Substitutions in a minibinder against a bacterial NUDIX hydrolase

The target was a bacterial NUDIX hydrolase, or possibly one domain of it. The site was a patch of strands and neighboring loops, approached by a 64-residue, three-helix minibinder.

Target sequence: MYIAAYLVLIKDGKILLSKRKDTGYQDGNFSLVSGHFDGAETAKQCIIREAKEEANIKLTLDATNEVHVLHQLCPDKEYMGVFLKTDYWSGTIENLKPDKCDELTWFDLDNLPSNMVPEISSALENIKNGIFYSEFGW

Starting binder: MRFDDLSPEERRLVDRYLREIVSSGSSGKSLKEAFIEVLDEYSRAPGASPRAREFLRYLRERFR

Predicted starting complex, target first:
């Protein structure tokens, strides 16, 4: 099983989305700043690292909290996604991975793009409704 | 077993324990270790739901 962390970054009613490019999965569709982790990192440590590496964003452990867990089944793999929301962040947003990310863009929470990665769209709706655990692809 | 097969109360309990499990990694524990500890604690609590515990054990086995 694979484990990934996802950043739910909200400012002034907008969420930061990351458009996938040349990853081999859901390219052209919006997801979140994210990355895989293992037993060497916690979900918080992973998303703090990924936010800095992908988007030039500094997060802190104290301000960053788990808000959702997604258990997903794909045809050839199973994974658990941990979604973390942050209350405080700093830095100037910059696309530091242009080979795998086409853009980092703010969207209104009530007007998300039509080309969302389906499981991310599902997770965001569940987060909005206060649901902590969900399943996708089963 | 699917999460949606649980009652609303059973799902709420699973949510509570999953939140504890996934946040416990800050203490240096693996998710597997955190599942073991939380399941042990939950099994001793008065009124523990057998189906909620069974679901958490199912999730634990997926991590290996």

Every structure and binding effect here came from a prediction model's assessment of the interface, and none was measured.

At the start, the binder's N-terminal loop lay along target Y133, E135 and W138. Helix 1 covered target E66, F132 and Y133, while helix 3 reached M1, I3, H71, E78, M80 and Y133. Each mutant was made from, and compared with, the best design so far, called the working design. Substitutions always refer to the binder.

L31->S, in helix 2, was computed to be unfavorable. Leucine had made no steady contact, whereas serine touched target F37 and hydrogen-bonded to the G39 backbone. However, binder F63 lost target I3. The new polar contacts may not have repaid the loss of hydrophobic bulk.

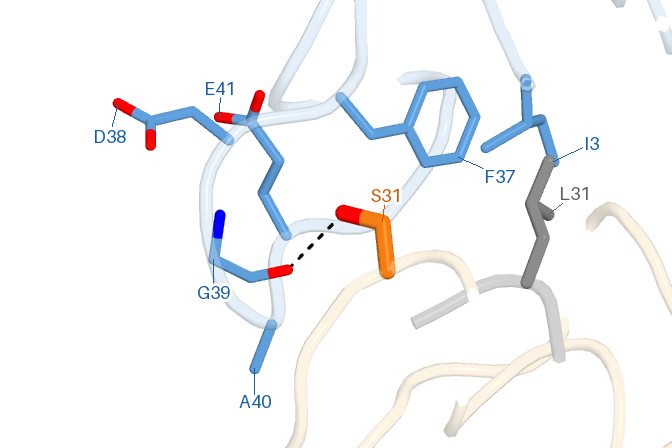
L31->S near target I3, F37 and G39, with the old binder laid onto the new pose, the old side chain gray, the new one orange and target residues blue. Here and below, any dashes link polar atoms that lie close in one sampled model; the description keeps to bonds found in a majority of the models.

The calculation strongly disfavored R19->G in helix 1. Arginine had rested against target F132, and with glycine the binder could not be placed reliably. Glycine offers no side chain and tends to destabilize helices, either of which could have mattered.

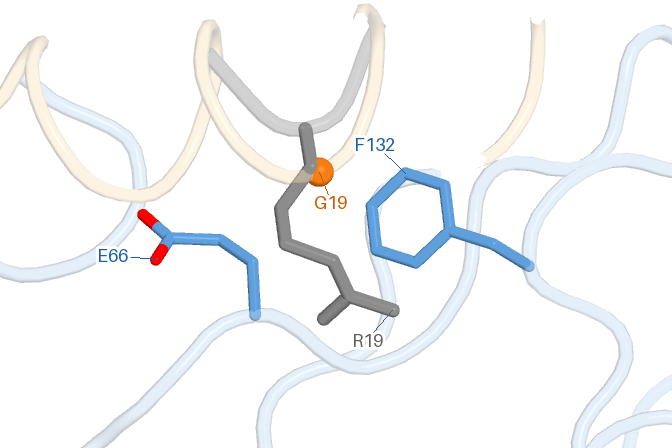
R19->G beside target E66 and F132.

R19->F was favored by the calculation and entered the working design. Target F132 remained the partner, but an aromatic ring probably suited it better than a flexible, charged chain. Binder V22 also gained target V82, and binder L31 gained target I3, although binder F3 lost its hold on target E135.

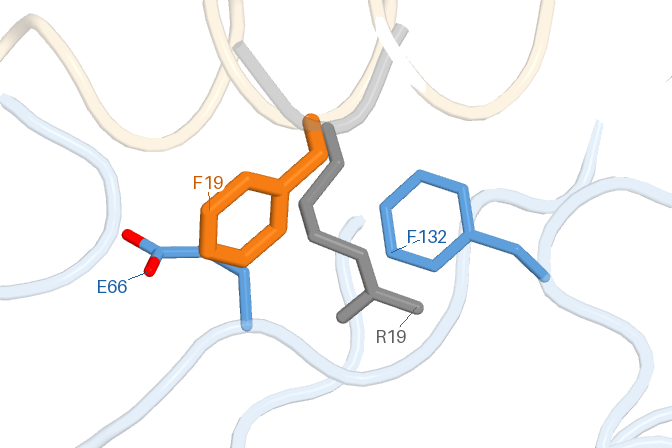
R19->F beside target E66 and F132.

L18->A, also in helix 1, was computed to be strongly unfavorable. Leucine had sat against target F132 and Y133, and the alanine mutant had no dependable binding pose. A methyl group was presumably too little hydrophobic surface for those rings.

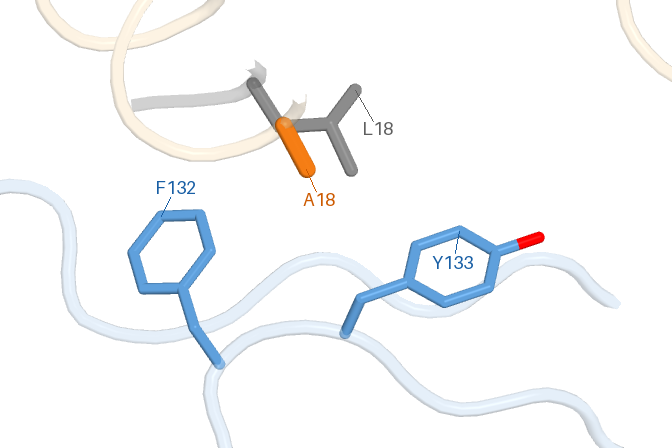
L18->A beside target F132 and Y133.

In helix 3, F63->I was computed to be roughly neutral and was not kept. Isoleucine retained target M1 and I3 but lost M80, which binder L59 picked up, and binder R62 gained a backbone hydrogen bond with target M1. These adjustments may have compensated for the missing ring.

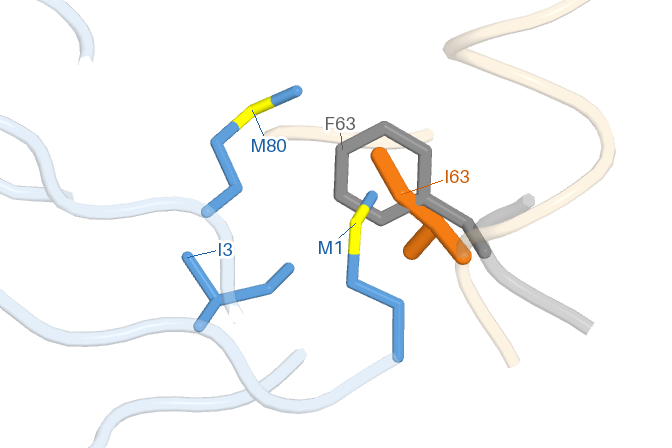
F63->I among target M1, I3 and M80.

The calculation disfavored D15->A in helix 1. Both residues touched target F132, so the contacts did not explain the difference.

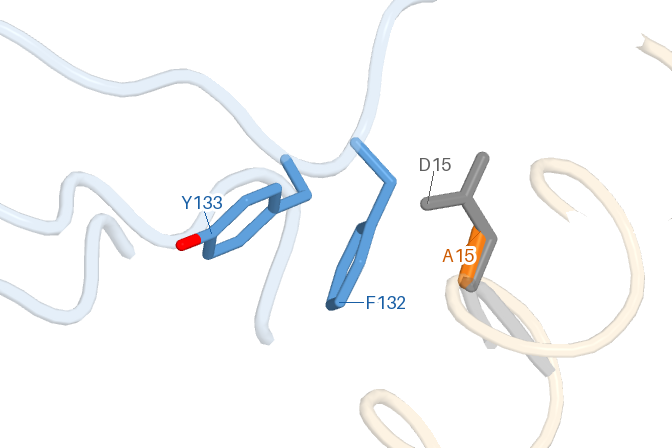
D15->A near target F132 and Y133.

V22->M, further along that helix, was computed to be unfavorable. Valine had nestled against target E66, V69 and V82. Methionine kept V69 and reached F132 but gave up the others. Although binder D15 gained hydrogen bonds to the target backbone, the longer side chain seemed a poorer fit for this recess.

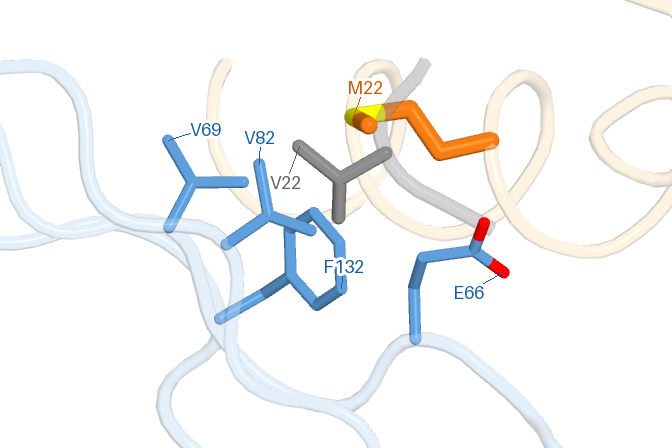
V22->M among target E66, V69, V82 and F132, with the old binder laid onto the new pose.

F3->L, in the N-terminal loop, made little difference to the calculation and was set aside. Leucine kept target Y133 and added E135, while binder L18 lost target F132. An aromatic ring appeared dispensable here.

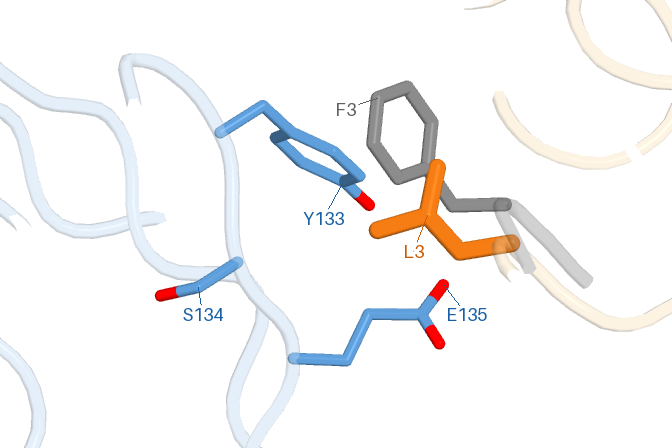
F3->L alongside target Y133, S134 and E135.

L18->N was strongly disfavored by the calculation. In place of leucine's contacts with target F132 and Y133, the model found no trustworthy pose. Asparagine is close to leucine in size but polar, so together with the alanine result this suggested a need for both bulk and hydrophobicity.

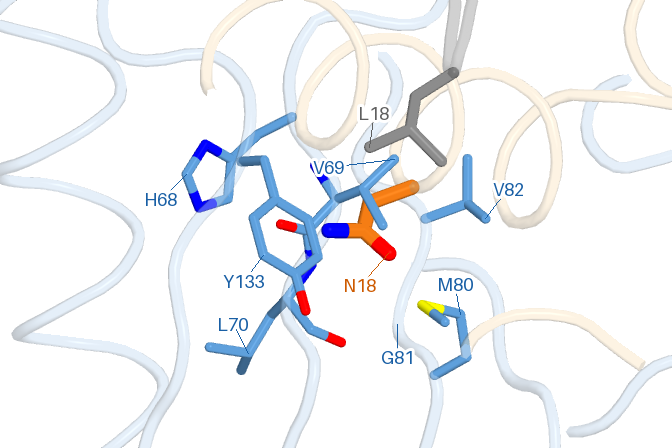
L18->N near target V69, M80, V82 and Y133, with the mutant laid onto the earlier design's pose.

R2->I came out about neutral in the calculation and was not carried forward. In this background, neither residue held a steady target contact. Elsewhere, binder K32 gained target I3 and binder L18 lost target F132.

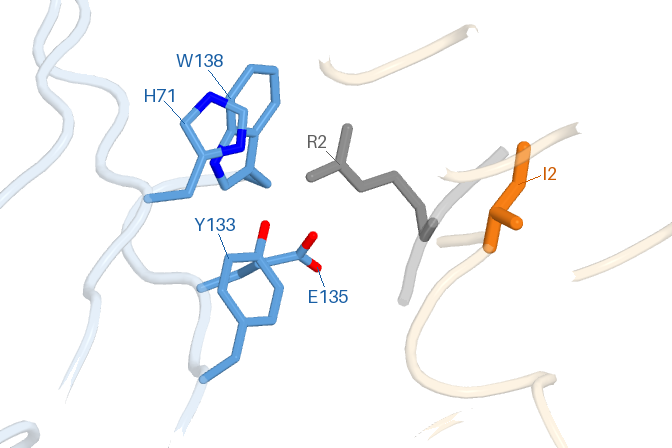
R2->I near target H71, Y133, E135 and W138.

L59->F, in helix 3, was computed to be unfavorable. Leucine had only grazed target M1, H71, M80 and Y133, while phenylalanine pressed against the last three. The added contact brought no predicted benefit, perhaps because the ring crowded the space between the proteins.

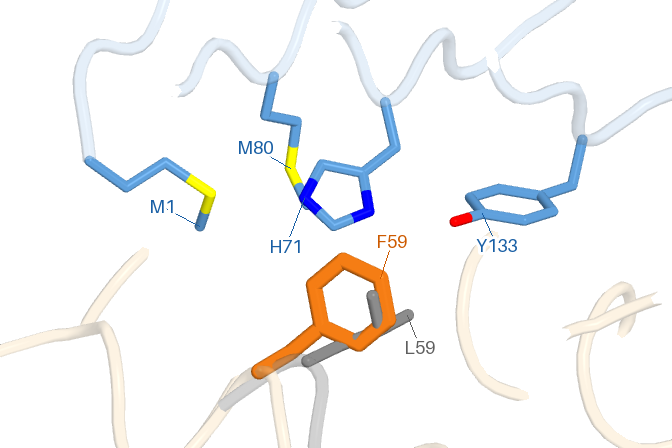
L59->F among target M1, H71, M80 and Y133.

The calculation favored F3->V, which joined F19 in the working design. Valine kept target Y133 and restored both packing and a backbone hydrogen bond with E135. Its β-branched shape suits an extended backbone and may have helped the loop lie along the target strand, which leucine did without recovering that bond. Binder R11 also gained a hydrogen bond to the target Y133 backbone, and binder K32 and R62 reached target I3 and H71, respectively, though binder L18 lost target F132.

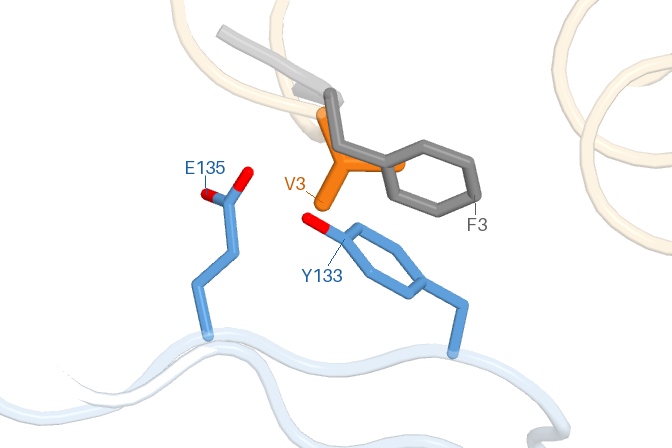
F3->V alongside target Y133 and E135.

S24->N, in the loop after helix 1, was disfavored by the calculation. Serine had just brushed target T42, and asparagine made no lasting contact. So small a change at the interface left the cause unclear.

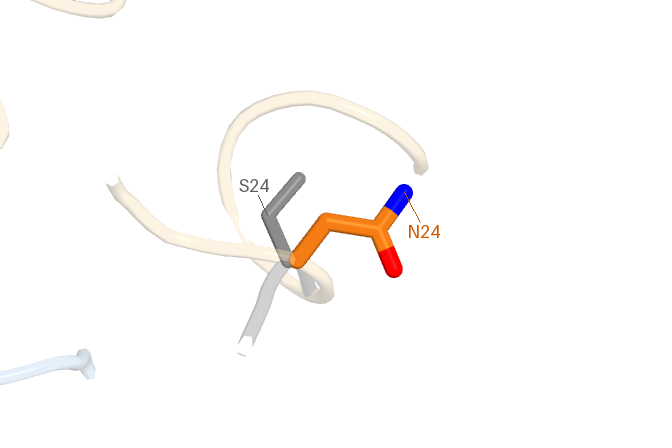
S24->N, with no target residue close enough to be drawn.

For R62->M in helix 3, the computed effect was strongly unfavorable. Arginine had lain against target H71, E78 and W138 and formed a salt bridge with E78. Methionine still touched H71 and E78 and added M1, but lost W138 and could not pair with the carboxylate. Binder K32 and F35 lost contacts as well, while L18 and L59 gained some. The missing positive charge was the likeliest cause.

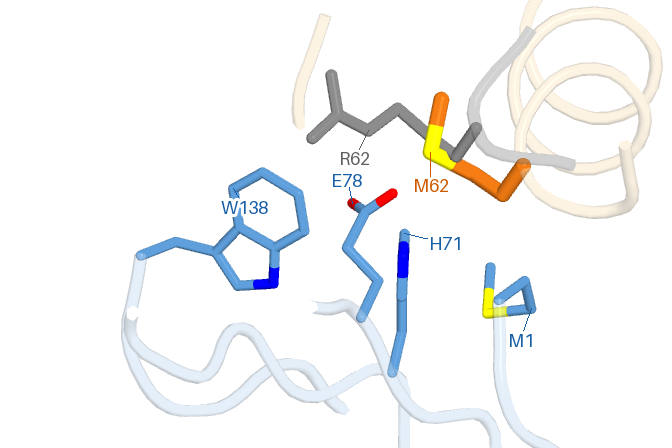
R62->M among target M1, H71, E78 and W138.

R11->H, in helix 1, was computed to be unfavorable. Histidine preserved the hydrogen bond to the target Y133 backbone, and binder D15 and L18 even gained contacts. Arginine's reach or charge may have mattered, but the contacts gave no clear reason.

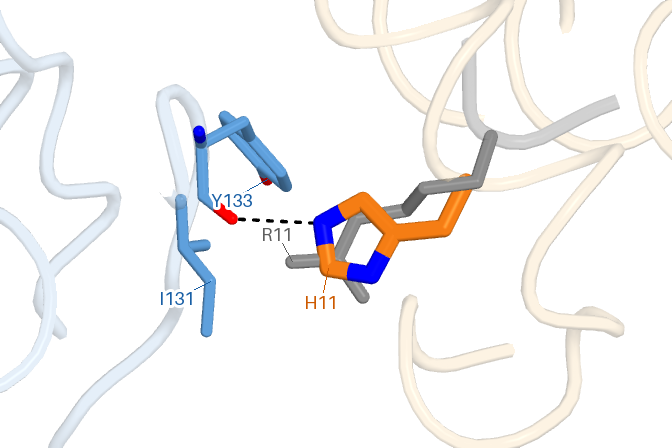
R11->H near target I131 and Y133.

L31->M was favored by the calculation and was added to the working design. By now leucine touched target I3 and F37, and methionine kept both while extending to A43. A longer, flexible nonpolar chain probably filled this patch better, consistent with the poorer showing of small, polar serine.

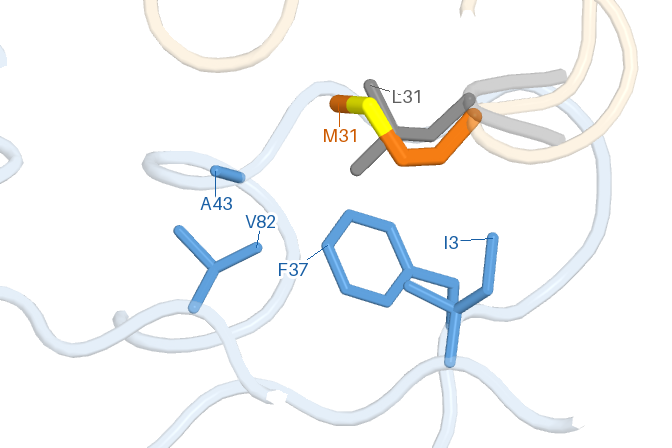
L31->M among target I3, F37, A43 and V82.

The calculation was essentially indifferent to D4->R in the N-terminal loop, so aspartate stayed. Neither residue engaged the target steadily, which probably explained why reversing the charge mattered so little.

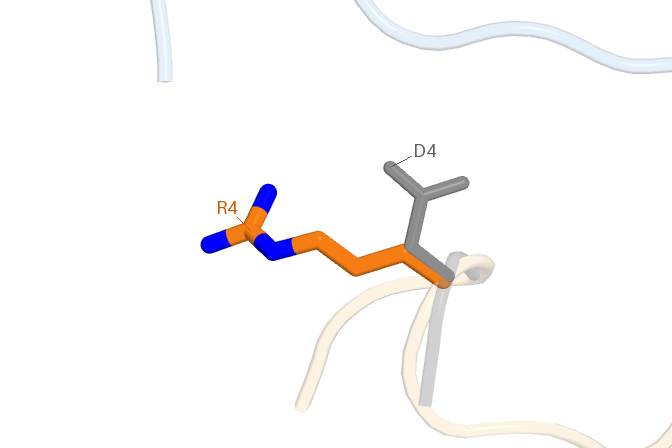
D4->R, with no target residue close enough to be drawn.

F19->R, a return to the starting residue, was computed to be strongly unfavorable. Arginine still touched target F132, and binder M31 gained target T42, so no lost contact accounted for the drop. The result again suggested that F132 was better matched by an aromatic partner.

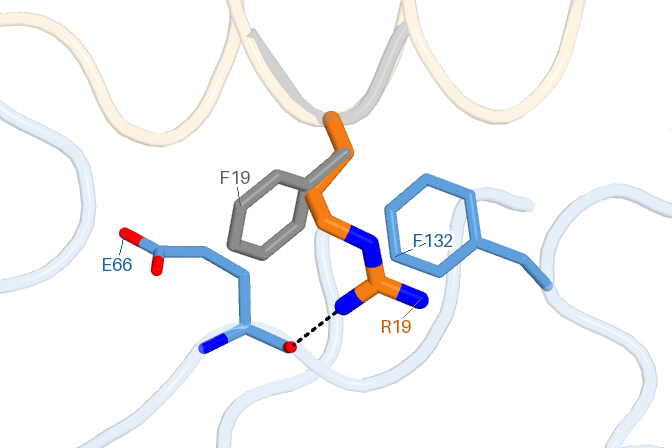
F19->R beside target E66 and F132.

The best design overall carried F3->V, R19->F and L31->M. The calculation favored it over the start by a wide margin and modelled its interface with confidence.

Final binder: MRVDDLSPEERRLVDRYLFEIVSSGSSGKSMKEAFIEVLDEYSRAPGASPRAREFLRYLRERFR

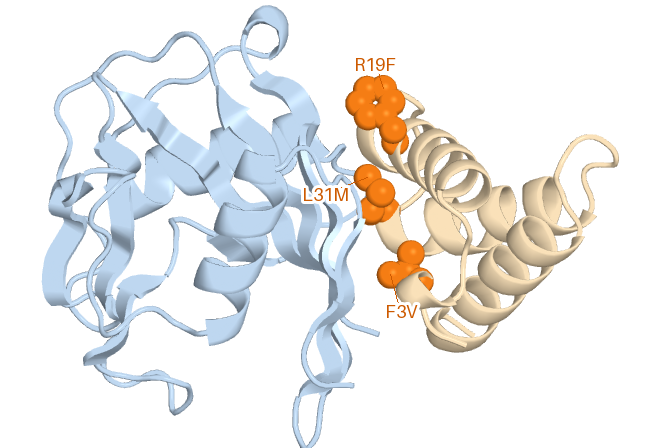
The final complex, with the target pale blue, the binder pale orange and the side chains that differ from the start shown as orange spheres.

For this target, the predictions favored well-fitted hydrophobic side chains backed by selected polar contacts. On binder helix 1, that meant leucine at 18 against target Y133, an aromatic ring at 19 against F132, and compact valine at 22 against E66, V69 and V82. Helix 2 did best with methionine at 31, spanning target I3, F37 and A43. Binder position 63 accepted either phenylalanine or isoleucine against target M1 and I3.

Among polar interactions, the predictions most clearly favored binder R62 pairing with target E78. They also preferred valine at binder position 3, with its backbone hydrogen bond to target E135, and retaining binder R11, D15 and S24. Binder positions 2 and 4 tolerated the changes tried.

The predictions argued against small or polar residues at binder positions 18 and 31, glycine or arginine at 19, and removing the charge at 62. They also disfavored larger side chains at 22 and 59, a reminder that new contacts did not always improve predicted binding.